# Mutating a nanobody against a TetR/AcrR family regulator

The target is a TetR/AcrR family transcriptional regulator from Pseudomonadota.

Target sequence: MEPADLLERCYPGRRSESKKHILRCALALFNEHGVEATTIDTIRAESEMSVGAIYHHFENKEGLVAALYMAALEDQARLREYYLSDISTTREWVYAMVNSYVDWVVSQPDWARFQYQARFAVAKSGF

Starting nanobody, numbered sequentially along the chain: QVQLQESGGGLVEAGGSLRLSCLGSGLFSSLRIVGWFRQAPGKEREFVASIRLNGDGTNYADSVKGRFTISRDNAKNTVYLQMSSLKPEDTAVYYCAGLDSYGNQVWGQGTQVTVSS

The predicted pose of the binder on its target:
Amino acid sequence: MEPADLLERCYPGRRSESKKHILRCALALFNEHGVEATTIDTIRAESEMSVGAIYHHFENKEGLVAALYMAALEDQARLREYYLSDISTTREWVYAMVNSYVDWVVSQPDWARFQYQARFAVAKSGF
Amino acid sequence: QVQLQESGGGLVEAGGSLRLSCLGSGLFSSLRIVGWFRQAPGKEREFVASIRLNGDGTNYADSVKGRFTISRDNAKNTVYLQMSSLKPEDTAVYYCAGLDSYGNQVWGQGTQVTVSS
């Protein structure tokens, strides 16, 4: 049974629980207040993790944003490859590319919202 | 970034065989799927075959099933299209395309395959 939660798919198991917890809190705060308005201290307070633990996993806020962005891209790629697993025409290839993205956005609206707002910041960082 | 270069095209008699190669350079490891497409004069580019570079998935157009085999050698950054039982209607420019983790597609410049009757 594949986990329904995106972060559980990306980081399976208990060894990544602190990392997933920080990422969940960060995603929620970025969506609620925006990436610029959200600080590491706000994430520390919400996650109840130390600043040191957060920096251990992500180095800085830009690293945390990049980690969330990459998780979203990886999950999009997972779904896209699933749609491409049984195709035989150019039309089916094009539909798999388009439909996997649309279905991903519908199924992961918070992640899609985050990715949209973070897109220009990640591009500027040379990620 | 990744760059793709096709090779192995040429003139072959109907019923014959060719093997096309798609050699990648640069960030070939960033690709997740490689596909072959073809375009005959005056026609739209059409899907031929695809392979997942992680090992387990191939797809073929109905018109080539049983005659063409796609394969990979990740150590050589290369994807192959083995074509057999070739027909005049297989005549086209053959392109390889790579699909990366970000959903971007990259294309090679193409190699001509001509099947004479």
């Amino acid at each position: 049974m594949e986990p329904a939660d995106l972060l559980e798919r990306c980081y399976p198991g208990r060894r990544s629980e602190s990392k997933k917890h920080i990422l969940r809190c960060a995603l929620a705060l970025f969506n609620e207040h925006g990436v610029e308005a959200t600080t590491i201290d706000t994430i520390r307070a919400e996650s109840e993790m130390s600043v040191g633990a957060i920096y251990h996993h992500f180095e800085n806020k830009e690293g945390l944003v990049a980690a969330l962005y990459m998780a979203a891209l990886e999950d999009q790629a997972r779904l896209r490859e699933y749609y491409l697993s049984d195709i035989s025409t150019t039309r089916e290839w094009v539909y798999a590319m388009v439909n996997s993205y649309v279905d991903w956005v519908v199924s992961q609206p918070d992640w899609a919202r985050f990715q949209y707002q973070a897109r220009f910041a990640v591009a500027k960082s040379g990620f | 970034q990744v760059q793709l270069q096709e090779s192995g095209g040429g003139l072959v008699e109907a019923g014959g065989s060719l093997r096309l190669s798609c050699l990648g350079s640069g960030l070939f490891s960033s690709l997740r799927i490689v596909g072959w497409f073809r375009q005959a004069p005056g026609k739209e580019r059409e899907f031929v075959a695809s392979i997942r570079l992680n090992g387990d998935g191939t797809n073929y157009a109905d018109s080539v099933k049983g005659r063409f085999t796609i394969s990979r050698d990740n150590a050589k950054n290369t994807v192959y299209l083995q074509m057999s039982s070739l027909k005049p209607e297989d005549t086209a420019v053959y392109y390889c395309a790579g699909l990366d983790s970000y959903g971007n597609q990259v294309w090679g410049q193409g190699t001509q395959v001509t099947v004479s009757s």

All structures and binding outcomes here are predictions, with no experimental measurements behind them.

## Y102E + G103T

With Y102E + G103T, predicted affinity was far lower than for the starting nanobody, the first baseline. In the binder's CDR3, Tyr102 had rested against the target's Met70 and Leu73, whereas glutamate kept only Leu73. Thr103, like the glycine before it, merely grazed the target. A charge beside hydrophobic residues or a less flexible loop could have been responsible.

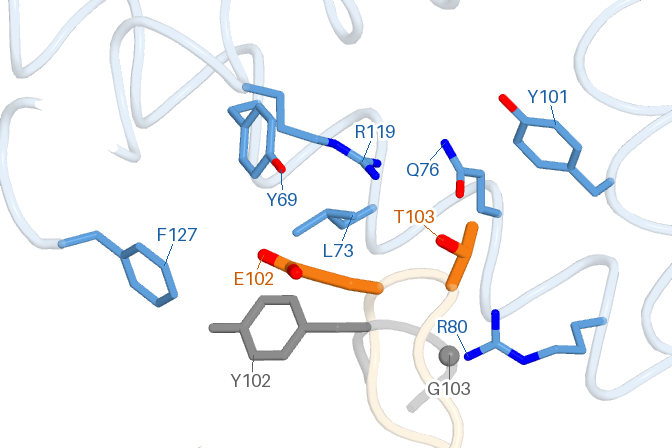
Y102E + G103T near the target's Leu73, Gln76 and Arg80, with old side chains in gray, new ones in orange and target residues in blue. These views use one predicted model apiece and draw its polar contacts as dashes; the discussion ignores those that don't recur across predictions.

## Y102W + G103W

Y102W + G103W also ranked far worse. The model could not place this nanobody reliably, so there were no new contacts to interpret. The binder's Gly103 had sat just within reach of the target's Arg80 and Met97, and two adjacent tryptophans may have been too bulky for that stretch of CDR3.

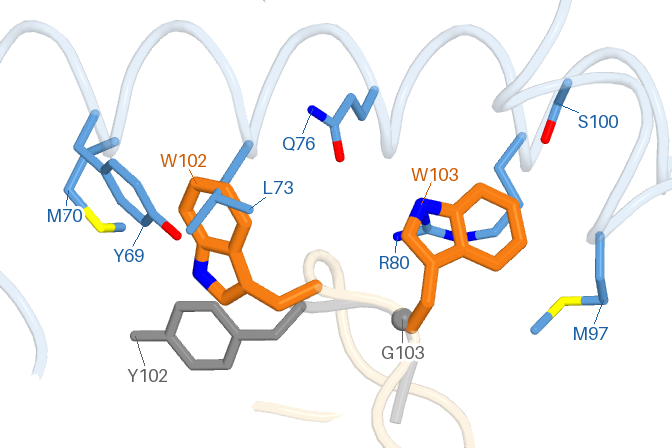
Y102W + G103W laid onto the baseline pose, near the target's Met70, Leu73, Arg80 and Met97.

## R52F

R52F was a poorer predicted binder. Arg52, in the binder's CDR2, had lain against the target's Glu81, while phenylalanine met Arg80 instead. The binder's Ile33 also lost Glu81, and its Phe47 and Gln105 lost their contacts with the target's Trp93. Removing a positive charge beside an acidic residue seems to have shifted the whole nanobody.

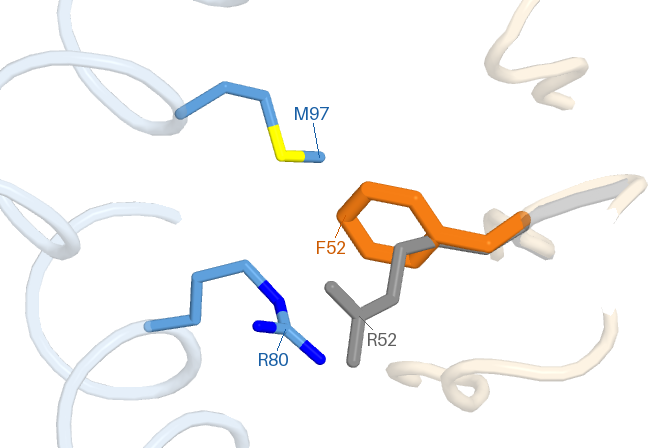
R52F near the target's Arg80 and Met97, with the old binder laid onto the new pose.

## N59Y + L99F

The pair N59Y + L99F brought a large predicted loss. The binder's Asn59, in CDR2, had hydrogen-bonded to the target backbone at Leu84 and Ile87, where a helix gives way to a loop. Its Leu99, in CDR3, had leaned on the target's Met97. No dependable complex emerged, and either aromatic ring might have crowded its site.

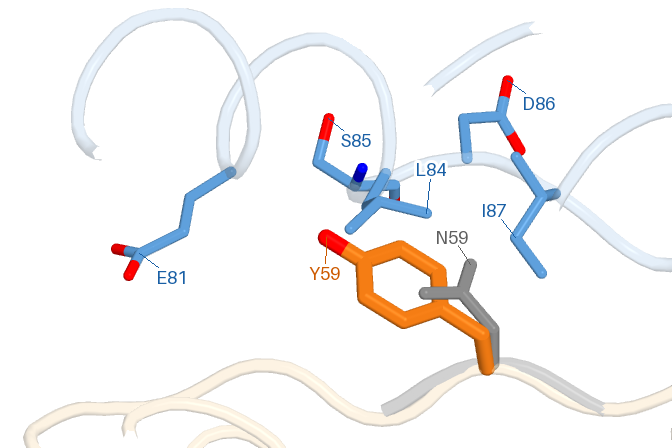
N59Y laid onto the baseline pose, beside the target's Leu84, Ser85, Asp86 and Ile87.

## R32Q

By the model, R32Q was much less likely to bind. Arg32, in the binder's CDR1, had formed salt bridges with Glu74 and Glu81, which lie about two turns apart on a target helix. Glutamine is shorter and neutral, so it cannot pair with those charges. The variant's position was uncertain, but this lone mutation suggested that the salt bridges were an important anchor.

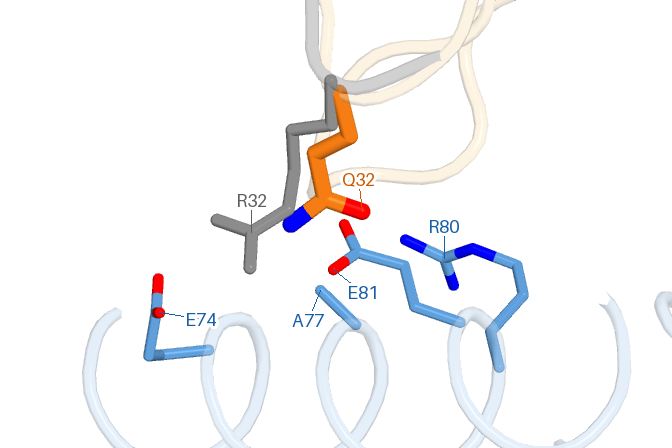
R32Q laid onto the baseline pose, facing the target's Glu74, Ala77, Arg80 and Glu81.

## S50V + D100K + Y102D

S50V + D100K + Y102D ranked far below the baseline. The binder's Ser50, in CDR2, had only brushed the target's Trp93, and Asp100, in CDR3, had only brushed Arg80. Lysine may have been repelled by that arginine, and aspartate was an unlikely match for Tyr102's hydrophobic partners. With three mutations and no trustworthy structure, the cause stayed open.

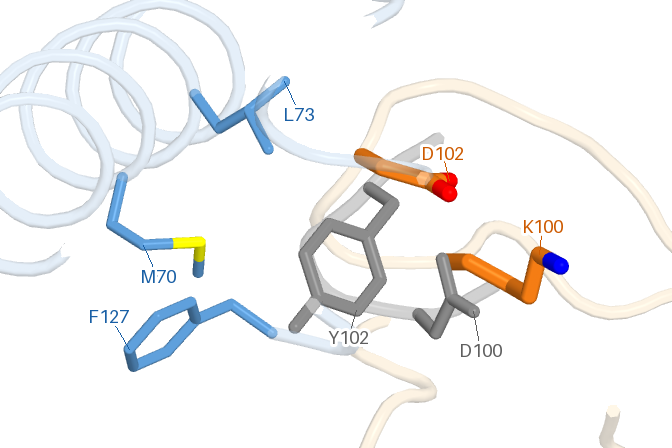
D100K and Y102D, shown with the target's Met70, Leu73 and Phe127.

## S101I

Predicted affinity was higher with S101I. The binder's Ser101, in CDR3, had offered a backbone hydrogen bond to the target's Arg80. Isoleucine kept it and added side-chain contacts with the target's Leu73 and Glu74, while the binder's Ser50 settled against Trp93. The branched hydrocarbon probably covered helix surface that serine was too small to reach. This design became the baseline.

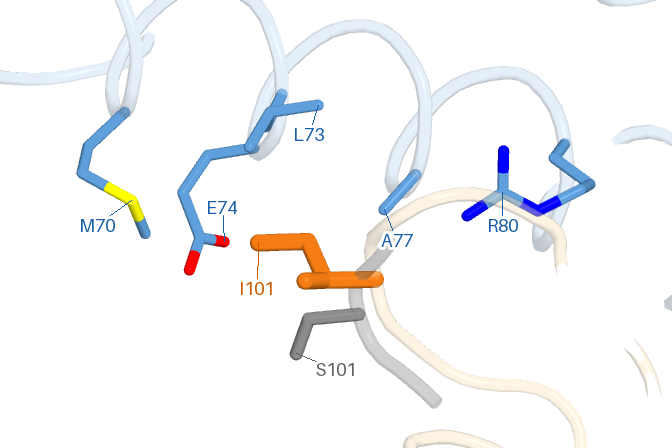
S101I beside the target's Met70, Leu73, Glu74, Ala77 and Arg80.

## I33P

I33P gave a predicted loss. In CDR1, proline touched the same target residues as isoleucine had: Glu81, Leu84 and Trp93. The binder's Gln105 lost its hydrogen bond to Trp93, but new contacts appeared elsewhere, including a backbone hydrogen bond between the binder's Leu53 and the target's Glu81. The contacts did not clearly explain the result.

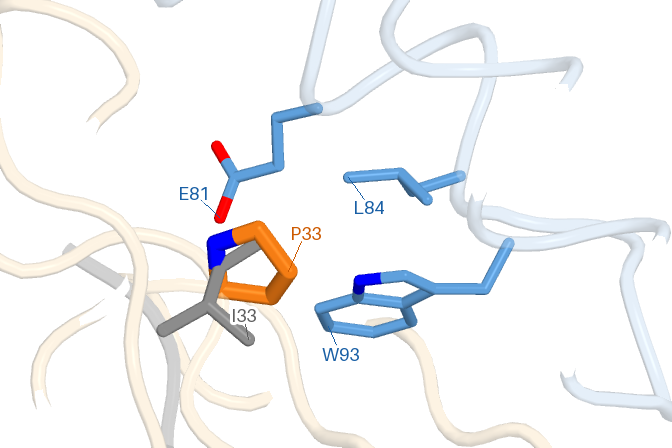
I33P against the target's Glu81, Leu84 and Trp93.

## I101Q + G103S

I101Q + G103S was a far poorer predicted binder, and its placement was unreliable. Glutamine put a polar group where the binder's Ile101 had met the target's Leu73 and Glu74. Yet the starting design had managed with a polar serine there, so replacing Gly103 may also have mattered, perhaps by restricting the shape of CDR3.

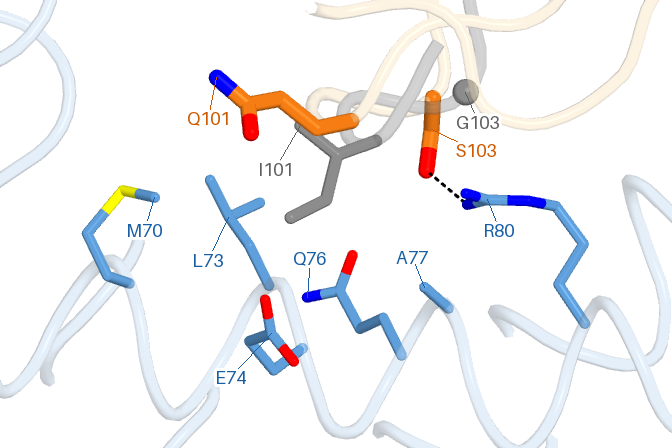
I101Q + G103S near the target's Leu73, Glu74, Gln76 and Arg80.

## D100G

D100G left predicted affinity about the same. In this baseline, the binder's Asp100 made a backbone hydrogen bond to the target's Arg80, and glycine preserved it. The binder's Arg32 also picked up contact with the target's Ala77. The acidic side chain apparently contributed little, but the mutation offered no advantage and was not kept.

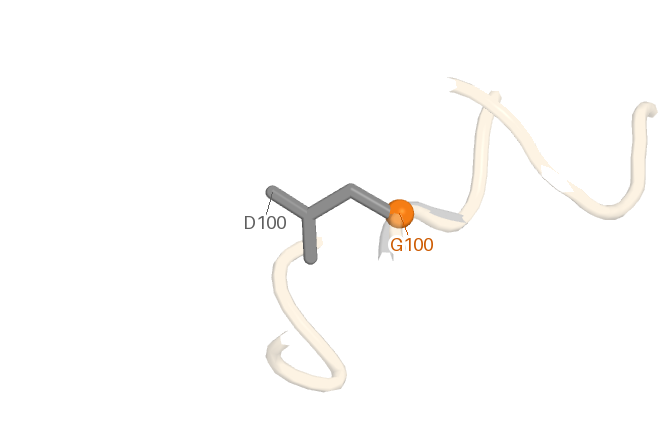
D100G, with no target residue close enough to be drawn.

## L99K

L99K sent predicted affinity sharply lower. The binder's Leu99 had made a hydrophobic contact with the target's Met97, one helical turn from Trp93. The model found no convincing arrangement for the lysine variant. A likely reason was the cost of burying a charge against this nonpolar patch.

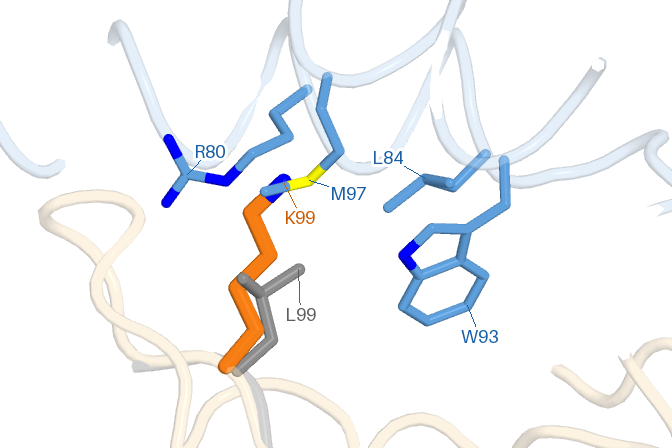
L99K laid onto the baseline pose, near the target's Arg80, Leu84, Trp93 and Met97.

## Y102L

Y102L ranked level with the baseline. Since the arrival of Ile101, the binder's Tyr102 had been contacting only Leu73 on the target, and leucine did the same. The aromatic ring and its hydroxyl therefore seemed dispensable in this background. The baseline remained the S101I design.

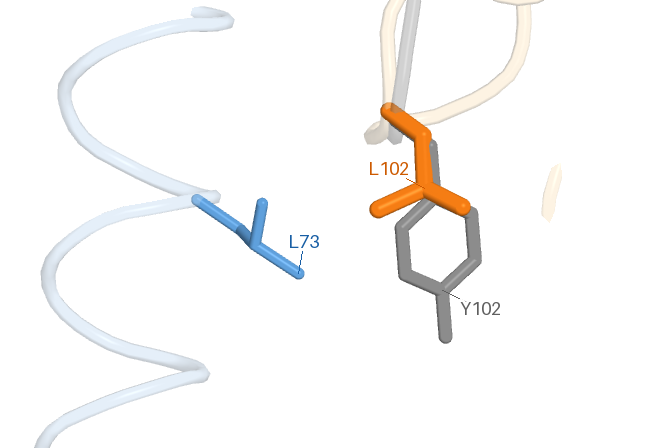
Y102L next to the target's Leu73.

## S50E

With S50E, the nanobody was far less likely to bind, by the model. The binder's Ser50 had been resting against the target's Trp93, close to Leu84 and Ile87, and the glutamate variant had no well-defined position. A carboxylate among those hydrophobic side chains would probably give up its water with little in return.

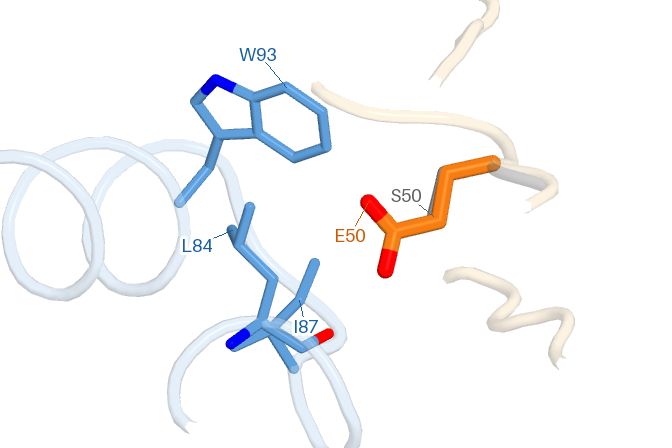
S50E laid onto the baseline pose, near the target's Leu84, Ile87 and Trp93.

## S50I + N54R + Y102A

S50I + N54R + Y102A produced a predicted gain. Where the binder's Ser50 had touched the target's Trp93, isoleucine reached both Trp93 and Ile87. Binder position 54, in CDR2, had no lasting target contact before or after, and Ala102 only skimmed the target's Leu73 and Arg80. The binder's Asn59 added a hydrogen bond to the backbone of the target's Ser85, while its Ile33 and Phe47 lost Trp93 and Ile33 also lost Leu84.

Better filling of the hydrophobic patch by Ile50 was a plausible explanation, though no design isolated it. If so, the earlier design carrying the similar Val50 may have suffered from its other mutations. All three mutations joined S101I in the baseline.

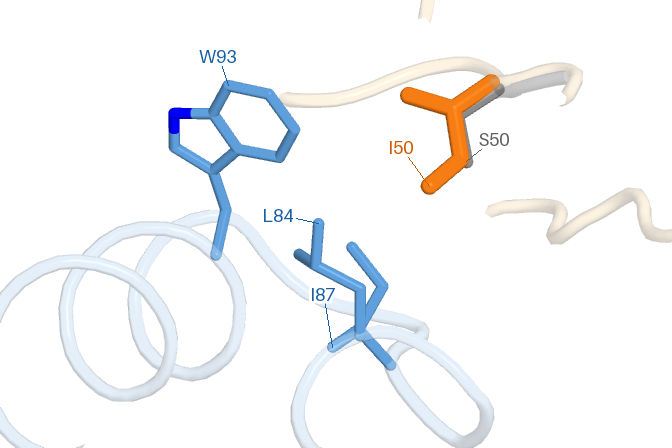
S50I beside the target's Leu84, Ile87 and Trp93.

## R32P + R52G

R32P + R52G ranked far worse. The binder's Arg32 had held its salt bridges to the target's Glu74 and Glu81, and its Arg52 had been hydrogen-bonding to the Glu81 backbone. Neither proline nor glycine has a side chain able to do those jobs, and the complex could not be modelled with confidence. The result agreed with the predicted losses from replacing each arginine alone.

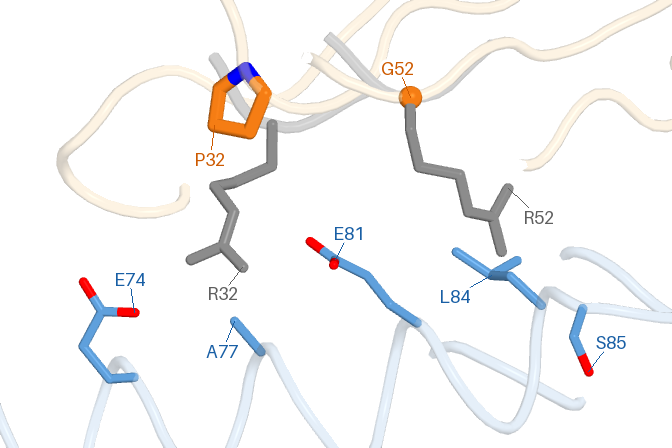
R32P + R52G laid onto the baseline pose, near the target's Glu74, Ala77, Glu81 and Leu84.

## R52V + N59L

Predicted affinity was much lower for R52V + N59L, and where this nanobody sat was uncertain. Valine could not reproduce the hydrogen bond from the binder's Arg52 to the target's Glu81. Nor could leucine replace those from the binder's Asn59 to the target backbone at Leu84, Ser85 and Ile87. Given R52F, losing the arginine probably contributed, but the two effects could not be separated.

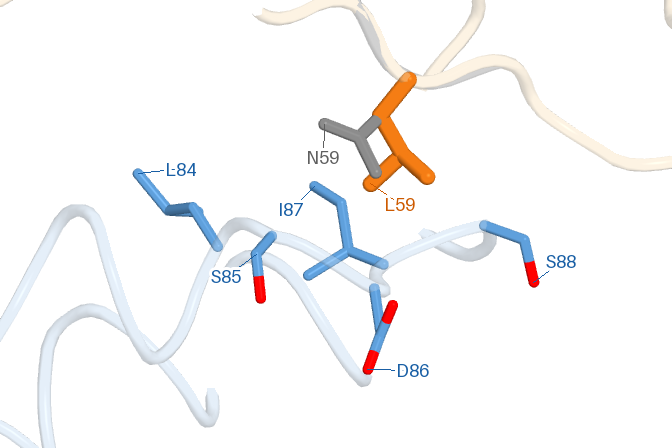
N59L laid onto the baseline pose, beside the target's Leu84, Ser85, Ile87 and Ser88.

## N59P + D100Y

N59P + D100Y was a better predicted binder. Proline gave up the hydrogen bonds of the binder's Asn59 and instead nestled against the target's Ser85 and Ile87. Tyr100 kept the backbone hydrogen bond to the target's Arg80 that aspartate had made. Elsewhere, the binder's Arg52 exchanged its backbone bond to the target's Glu81 for a salt bridge, Ile50 reached the target's Leu84, and the framework's Asp62 formed a backbone-to-backbone hydrogen bond with the target's Ser88.

The compact proline may have let CDR2 sit more snugly against the target, although a contribution from Tyr100 could not be excluded. Either way, the asparagine's hydrogen bonds were not essential here. Both mutations were kept.

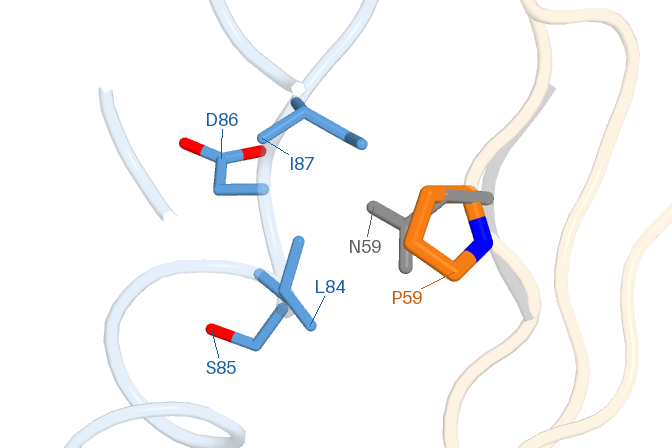
N59P next to the target's Leu84, Ser85, Asp86 and Ile87.

## The resulting nanobody

The best design carried S50I + N54R + N59P + D100Y + S101I + Y102A. It ranked far better than the starting nanobody, and its predicted interface was confident.

Final sequence: QVQLQESGGGLVEAGGSLRLSCLGSGLFSSLRIVGWFRQAPGKEREFVAIIRLRGDGTPYADSVKGRFTISRDNAKNTVYLQMSSLKPEDTAVYYCAGLYIAGNQVWGQGTQVTVSS

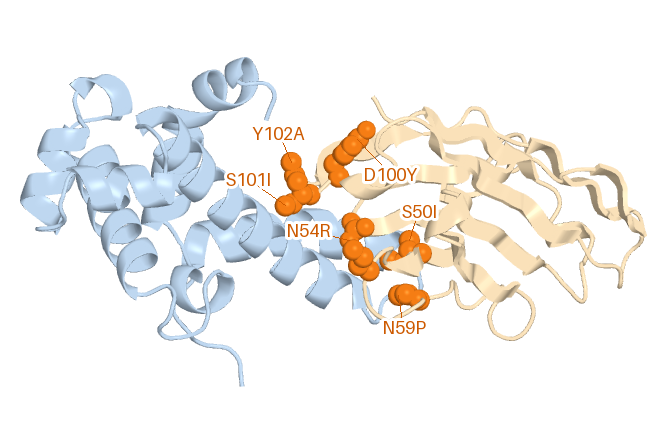
The whole final complex, with the target in pale blue, the binder in pale orange and the side chains that differ from the start as orange spheres.

## What this target wants from a binder

The predictions favor positive charge facing the target's Glu74 and Glu81, supplied by arginines at binder positions 32 and 52. Every design that replaced either one ranked worse.

They also favor hydrophobic side chains over the target's Leu84, Trp93 and Met97, as provided by the binder's Phe37, Ile50 and Leu99. Along the neighboring target stretch from Ser85 to Thr90, the preferred design used Phe47, a compact Pro59 and the backbone of Asp62. In CDR3, isoleucine is favored at position 101 to cover the target's Leu73 and Glu74, with backbone hydrogen bonds from positions 100 and 101 to the target's Arg80. Binder position 100 tolerated aspartate, glycine and tyrosine, and with Ile101 present, position 102 tolerated leucine and alanine.

The predictions argue against glutamate at binder position 50, lysine at 99 and proline at 33. Acidic residues at 102 and replacements for Gly103 also call for caution, since they appeared only in designs with large predicted losses, though never as lone mutations.